Researcher: The target is translation initiation factor IF-3 from Candidatus Collierbacteria.

Target sequence: MKFYATNQFIKALEMRVVDETGKQVGLMSKSEALKIAQGRGLDLVEIAPMAKPPVAKIIDFKKFKYLEAKKDRDGKAASGKVEIKEIRFSPFIGQGDMDTRLERIKDILGDGDRVKIVVKFTGRQITKVEFGHDLIKKIMSGLEGMATADGVAKLQGKQLFLILNPSKKANTTKK

Starting minibinder: NREEEEFRAEIRGYSPEEIERSIRLYQSELAYLERMLPRAKDPEEVMENIAQTQRQLEMLYAAQ

This is the structural model for those sequences.
């Protein structure tokens, strides 16, 4: 998250002030802006320090941080910037846990993010990679075309992994 | 090259038993890929994975 000067930490002596809804309150001194913010039980946040004059917003700083974090997520989706979320499986995963993780995978794909499926071959009881490939086939079947595989599953170390991209169907279904 | 260096570093910390299990796991992968190749939609990608798996086995054999 970008750093924002607030309240008495603002260095500007004069600023354009906007309220929480984005309406202009006016051009005023820092001390006048602080009085208005304090009188409303809110904070003064310098949102555009490079503007002439700088722009400050009267808003609850907790709410401002929440809205900035939300804007970053929405901007990621709008710009086509995506994350890869890792979901781990045991080769011996039970059906209940499998169903839960499939639901998680569908949610991630519906948000437009990529999924890295990882089957971890830990412990001494398994050296047959086919259990991992069979599990991945079950996972792909359970996604019903919501995803496309980014190549074939790859073994690295003790992990078999496959990266999934959301299909056009997944995005449409979400919204 | 970067993946190979990471793999060499990882297996340097393996016990002899871990090396043996890894050899069996990678032999299983090689057999799986060879069986899948005739039916692959992208046989070139599968052949690249076969070659990579063979290189990883060679590193494991050298670490025995």
């Amino acid at each position: 998250m970008k750093f924002y000067a607030t309240n008495q930490f603002i260095k500007a002596l004069e600023m354009r002030v906007v309220d929480e809804t984005g309406k202009q309150v006016g051009l005023m001194s820092k001390s006048e802006a602080l009085k208005i913010a304090q009188g409303r039980g809110l904070d003064l946040v310098e949102i555009a320090p490079m503007a002439k004059p700088p722009v400050a917003k009267i808003i609850d700083f907790k709410k401002f941080k929440y809205l900035e974090a939300k804007k970053d997520r929405d901007g990621k989706a709008a710009s086509g910037k995506v994350e890869i979320k890792e979901i781990r499986f045991s080769p011996f995963i039970g059906q209940g846990d499998m169903d839960t993780r499939l639901e998680r995978i569908k949610d991630i794909l519906g948000d437009g993010d990529r999924v890295k499926i990882v089957v971890k071959f830990t412990g001494r009881q398994i050296t047959k990679v086919e259990f991992g490939h069979d599990l991945i086939k079950k996972i792909m079947s359970g996604l019903e075309g919501m995803a496309t595989a980014d190549g074939v599953a790859k073994l690295q170390g003790k992990q078999l992994f496959l990266i999934l991209n959301p299909s056009k169907k997944a995005n449409t279904t979400k919204k | 090259n970067r993946e190979e260096e990471e793999f060499r570093a990882e297996i340097r910390g393996y016990s002899p038993e871990e090396i043996e299990r890894s050899i069996r796991l990678y032999q299983s992968e090689l057999a799986y890929l060879e069986r899948m190749l005739p039916r692959a939609k992208d046989p070139e990608e599968v052949m690249e994975n076969i070659a990579q798996t063979q290189r990883q086995l060679e590193m494991l054999y050298a670490a025995q």

Modeller: Every structure here is computed, and every verdict on binding comes from a prediction of the interface, not a measurement.

Researcher: What does E48→R/N49→E do in the binder's third helix?

Modeller: It is predicted to be neutral. Position 48 makes no lasting contact either way. N49 only grazes target V152 and A153, whereas E49 forms a salt bridge with target K154. The pose shifts, but the new charge pair brings no net gain.

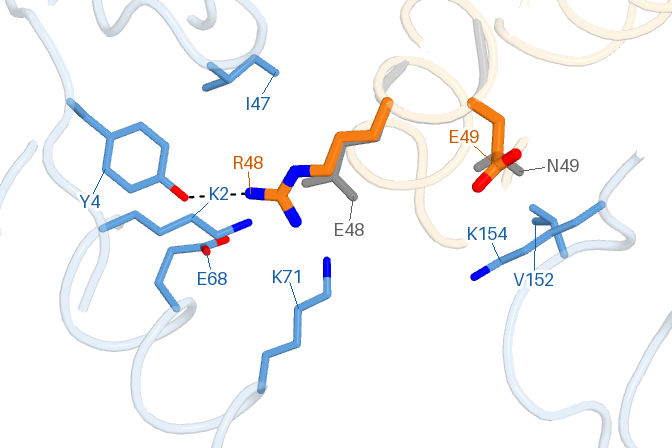
E48→R/N49→E near target V152 and K154, with the old binder laid onto the new pose; old side chains are gray, new ones orange and target residues blue. Here and below, any dashes link polar atoms that lie close in one sampled model; only those that persist from model to model count as bonds in the text.

Researcher: And R39→T/N49→E?

Modeller: Predicted binding is about unchanged. Loop position 39 stays off the target. E49 rests against target V152 and K154, but binder E45 loses its hydrogen bond to the V152 backbone, perhaps an even trade.

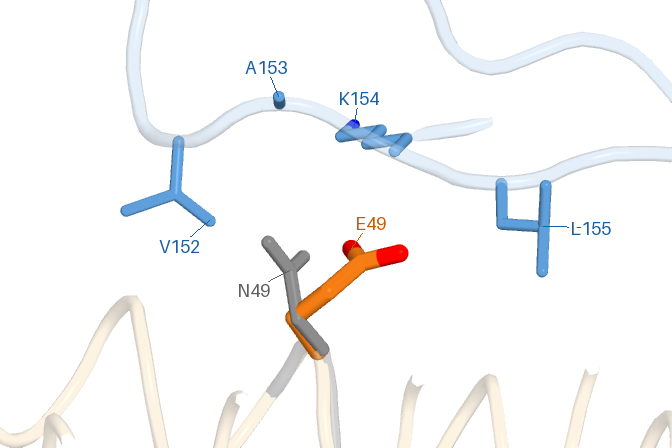
N49→E beside target V152 and K154, with the old binder laid onto the new pose.

Researcher: How about E10→D/R35→A?

Modeller: Neutral too, by the model, so we keep the starting design. Shortening E10 in the first helix removes a faint touch on target G157 and K158. Alanine gives up R35's salt bridge to target E130, which therefore looks dispensable here.

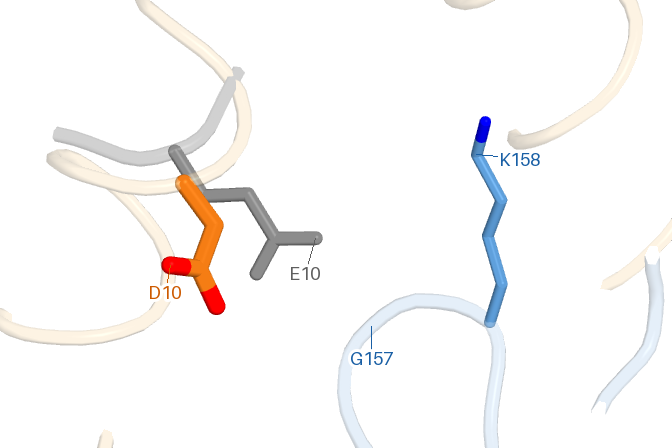
E10→D with target G157 and K158.

Researcher: What follows from E29→D/E45→Y?

Modeller: The variant is far less likely to bind, by the model, and has no reliable placement on the target. In the second helix, E29 lies against target V129 and L155 and hydrogen-bonds to H133; aspartate, one carbon shorter, may not reach. Tyrosine may be too bulky for E45's place against target G151 and V152. Either mutation could be responsible.

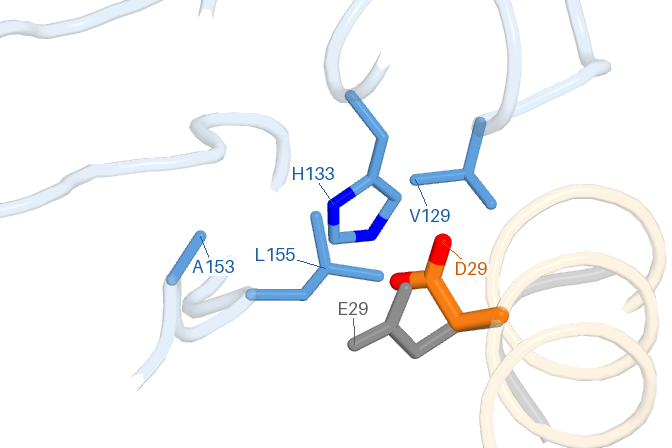
E29→D near target V129, H133 and L155, with the variant laid onto the earlier pose.

Researcher: And R21→A/L25→N, both in the second helix?

Modeller: They are predicted to diminish binding sharply, and no convincing pose emerges. L25 normally nestles among target F121, T127, V129 and L155, a largely hydrophobic patch that would poorly accommodate a polar amide. Alanine removes R21's possible repulsion with target R124 and K158, but also its packing against R124. I suspect the leucine's loss, though it isn't isolated.

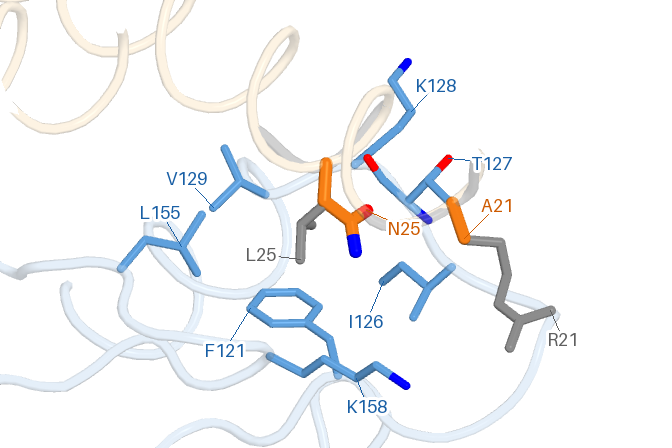
R21→A/L25→N near target F121, T127, V129 and L155, with the variant laid onto the earlier pose.

Researcher: What about E3→A/E34→R?

Modeller: This pair is predicted to boost binding and becomes the working design. Alanine gives up the first helix's salt bridge from E3 to target K154, and position 34 has no stable contact before or after. The contacts don't explain the gain.

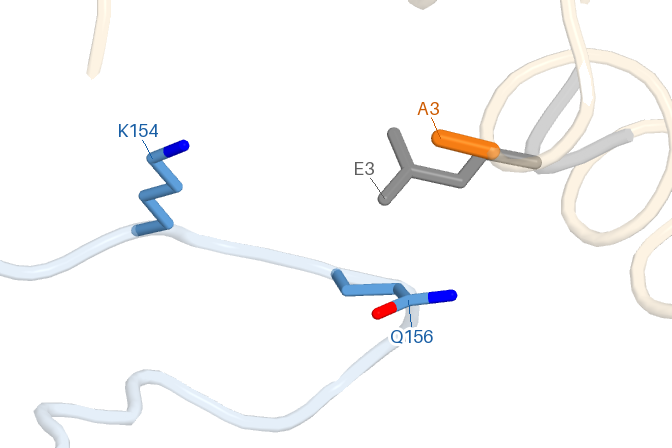
E3→A with target K154 and Q156.

Researcher: On that background, E10→K/L25→G?

Modeller: The prediction is deleterious. K10 finds no partner, and glycine only skims the patch that leucine filled. The pose moves, binder S28 and E29 lose their packing against target V129, and S28 loses its hydrogen bond to that residue's backbone. L25 probably helps seat its neighbours, and glycine may also loosen the helix.

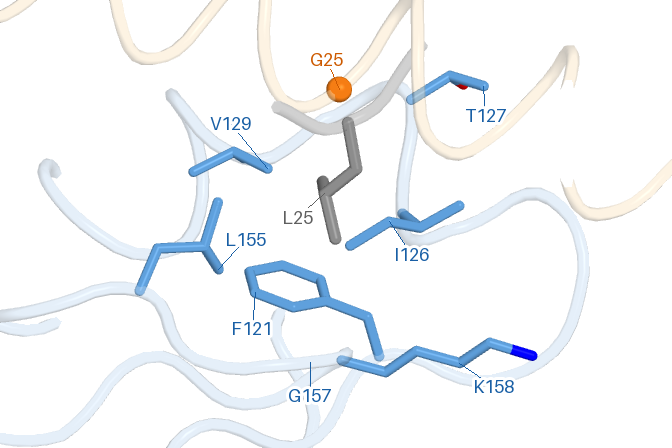
L25→G facing target F121, T127, V129 and L155.

Researcher: How does N49→L/Q56→H fare in the third helix?

Modeller: It is more likely to bind, by the model, and both mutations join the working design. Where asparagine hardly touched, L49 packs against target V152 and K154, plausibly using the lysine's hydrocarbon stretch. Position 56 merely moves its light touch from target L155 to Q156. Binder F7 and Y26 also gain packing against target G157. Leucine is the likelier contributor, but the two aren't separated.

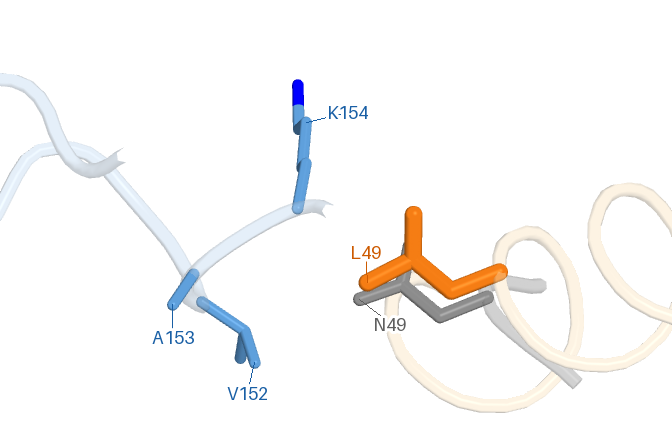
N49→L with target V152, A153 and K154.

Researcher: What happens with L25→M/E29→H?

Modeller: Predicted binding diminishes greatly. M25 still reaches the hydrophobic patch, while H29 keeps a hydrogen bond to target H133 and adds one to the A153 backbone. But the pose shifts, and binder F7, Y14 and R24 come away from target G157, K158 and T127, respectively. Reshaping these central side chains seems to spoil the fit farther out.

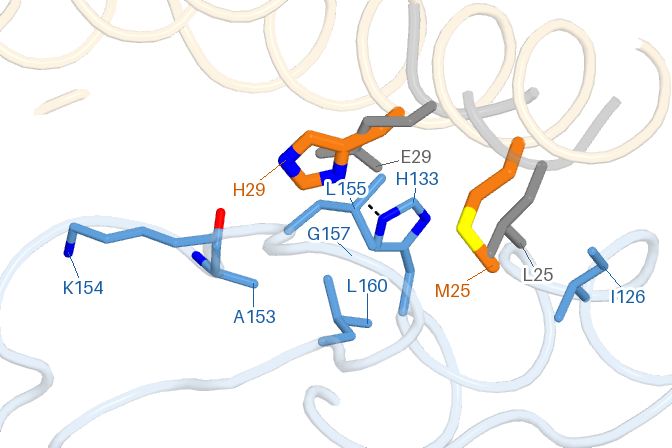
L25→M/E29→H among target I126, H133, A153 and L155.

Researcher: And E4→D/M47→R?

Modeller: The pair is predicted to be beneficial, so the working design takes both. These positions, in the first and third helices, have no sustained target contact before or after, so the contacts offer no explanation.

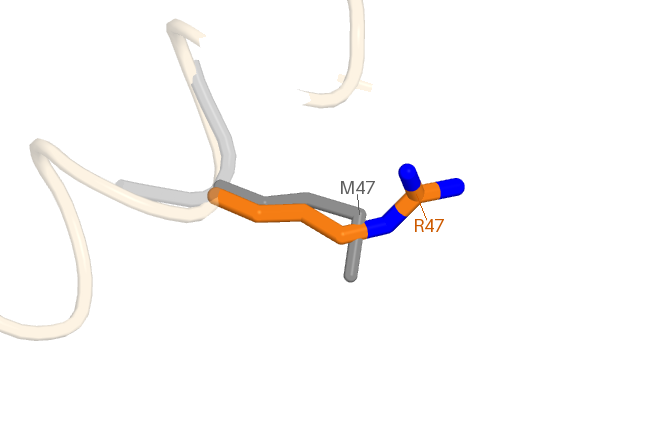
M47→R, with no target residue close enough to be drawn.

Researcher: What does E6→L/L49→F give?

Modeller: A variant less likely to bind, by the model. Position 6 brushes target Q156 either way, and F49 meets target V152 and K154 just as leucine does. The rigid ring may fit less well, or leucine at 6 may be too exposed; the contacts don't decide it.

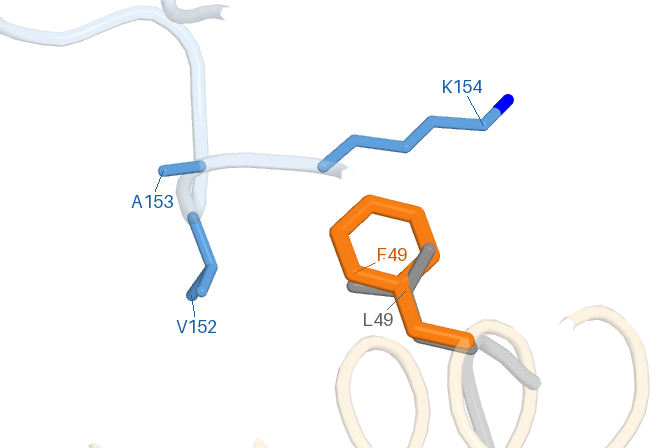
L49→F against target V152 and K154.

Researcher: How about E10→Q/Y32→I?

Modeller: That is predicted to diminish binding. Q10 remains marginal. Y32, in the second helix, lies against target H133, and isoleucine touches V129 and E130 as well. Yet binder S28 loses its packing on target V129, R35 its salt bridge to E130, and A3 a backbone hydrogen bond it has by now acquired with Q156. The branched side chain may unsettle its neighbours.

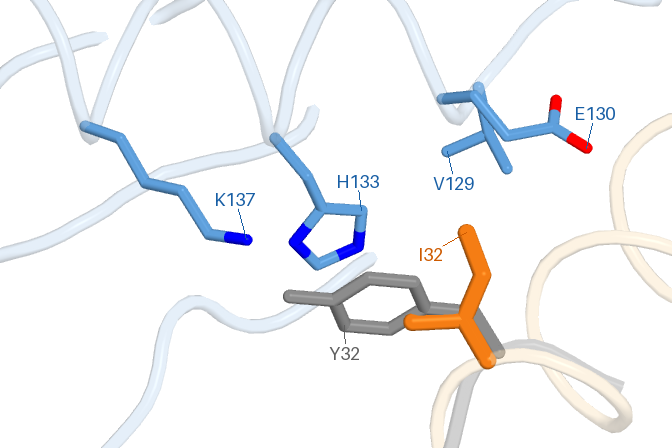
Y32→I with target V129, E130 and H133.

Researcher: And Y32→R/M36→Q?

Modeller: These are predicted to be deleterious. R32 lies against target H133 and even hydrogen-bonds to it. However, Q36 scarcely reaches target V152, which methionine packed against, and binder E45 loses its packing on G151. A new polar bond apparently can't replace the aromatic ring and the methionine together.

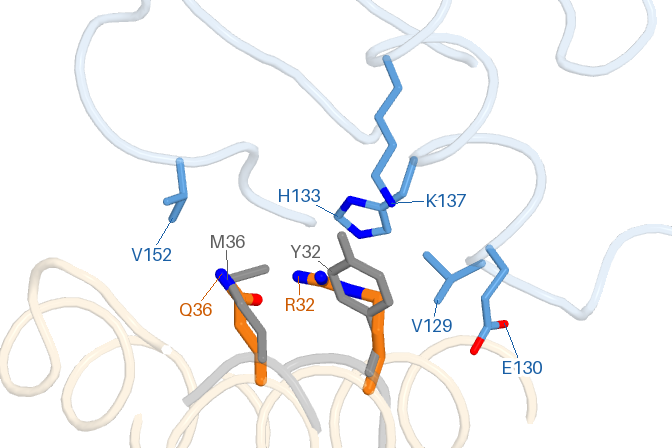
Y32→R/M36→Q near target H133 and V152.

Researcher: What is the effect of A3→E/R24→A?

Modeller: Expected binding diminishes. E3 recovers its salt bridge to target K154, in place of A3's backbone hydrogen bond to Q156. A24, in the second helix, still touches target T127, presumably with less surface than arginine. This fits the earlier predicted gain with alanine at 3, though neither variant changes that position alone.

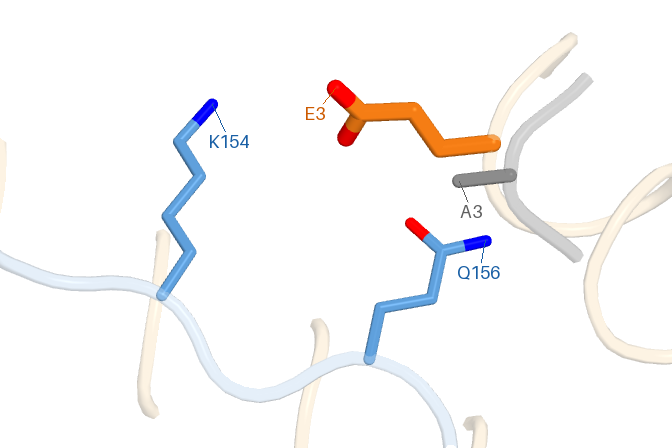
A3→E with target K154 and Q156.

Researcher: What about Y32→L/V46→M?

Modeller: The model makes it strongly deleterious. L32 still contacts target H133, and M46, in the third helix, just grazes target V152. Meanwhile binder S28 and E45 lose their hydrogen bonds to the backbone of target V129 and V152, and E45 leaves G151. Isoleucine, arginine and leucine at 32 all accompany predicted losses, suggesting that tyrosine's flat ring suits H133, although each comes with a second mutation.

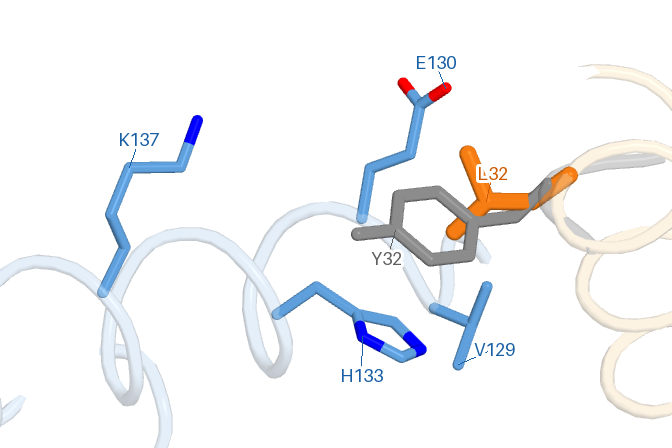
Y32→L near target V129, E130 and H133.

Researcher: And E6→D/E10→M in the first helix?

Modeller: Binding is predicted to diminish. D6 touches target Q156 as lightly as glutamate does. M10 gains packing against target G157, but binder R21 loses its own against T127. That exchange may be unfavorable, or aspartate may weaken the helix.

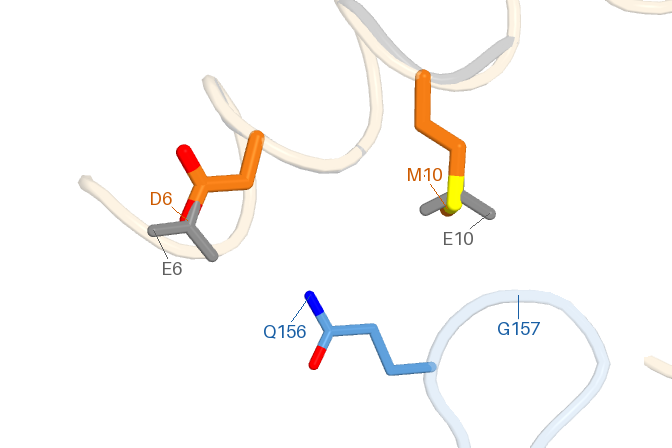
E6→D/E10→M beside target Q156 and G157, with the old binder laid onto the new pose.

Researcher: Which design comes out best overall?

Modeller: The working design, carrying E3→A/E4→D/E34→R/M47→R/N49→L/Q56→H. It has a confidently modelled interface and is far more likely to bind than the start, by the model.

Its sequence: NRADEEFRAEIRGYSPEEIERSIRLYQSELAYLRRMLPRAKDPEEVRELIAQTQRHLEMLYAAQ

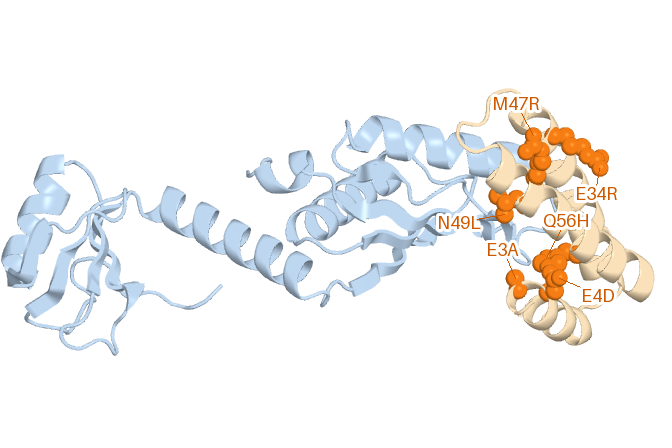
The final complex, with the target pale blue, the binder pale orange and side chains that differ from the start as orange spheres.

Researcher: So what does this target want from a binder?

Modeller: The predictions favor a second helix with leucine at 25 against target F121, T127, V129 and L155, glutamate at 29 reaching H133, and tyrosine at 32 lying on that histidine. Binder Y26, S28 and E45 supply hydrogen bonds to the target backbone at G157, V129 and V152, while the nonpolar M36 and L49 cover V152. At the edge, binder F7 meets target G157, Y14 and E18 meet K158, and R21 and R24 meet T127.

Within the limits of paired mutations, the predictions argue against a tiny, polar or longer side chain at 25, a shorter one or a ring at 29, and losing the ring at 32. Salt bridges to target K154 show no predicted advantage, and an added contact is no reason to keep a mutation that dislodges existing ones.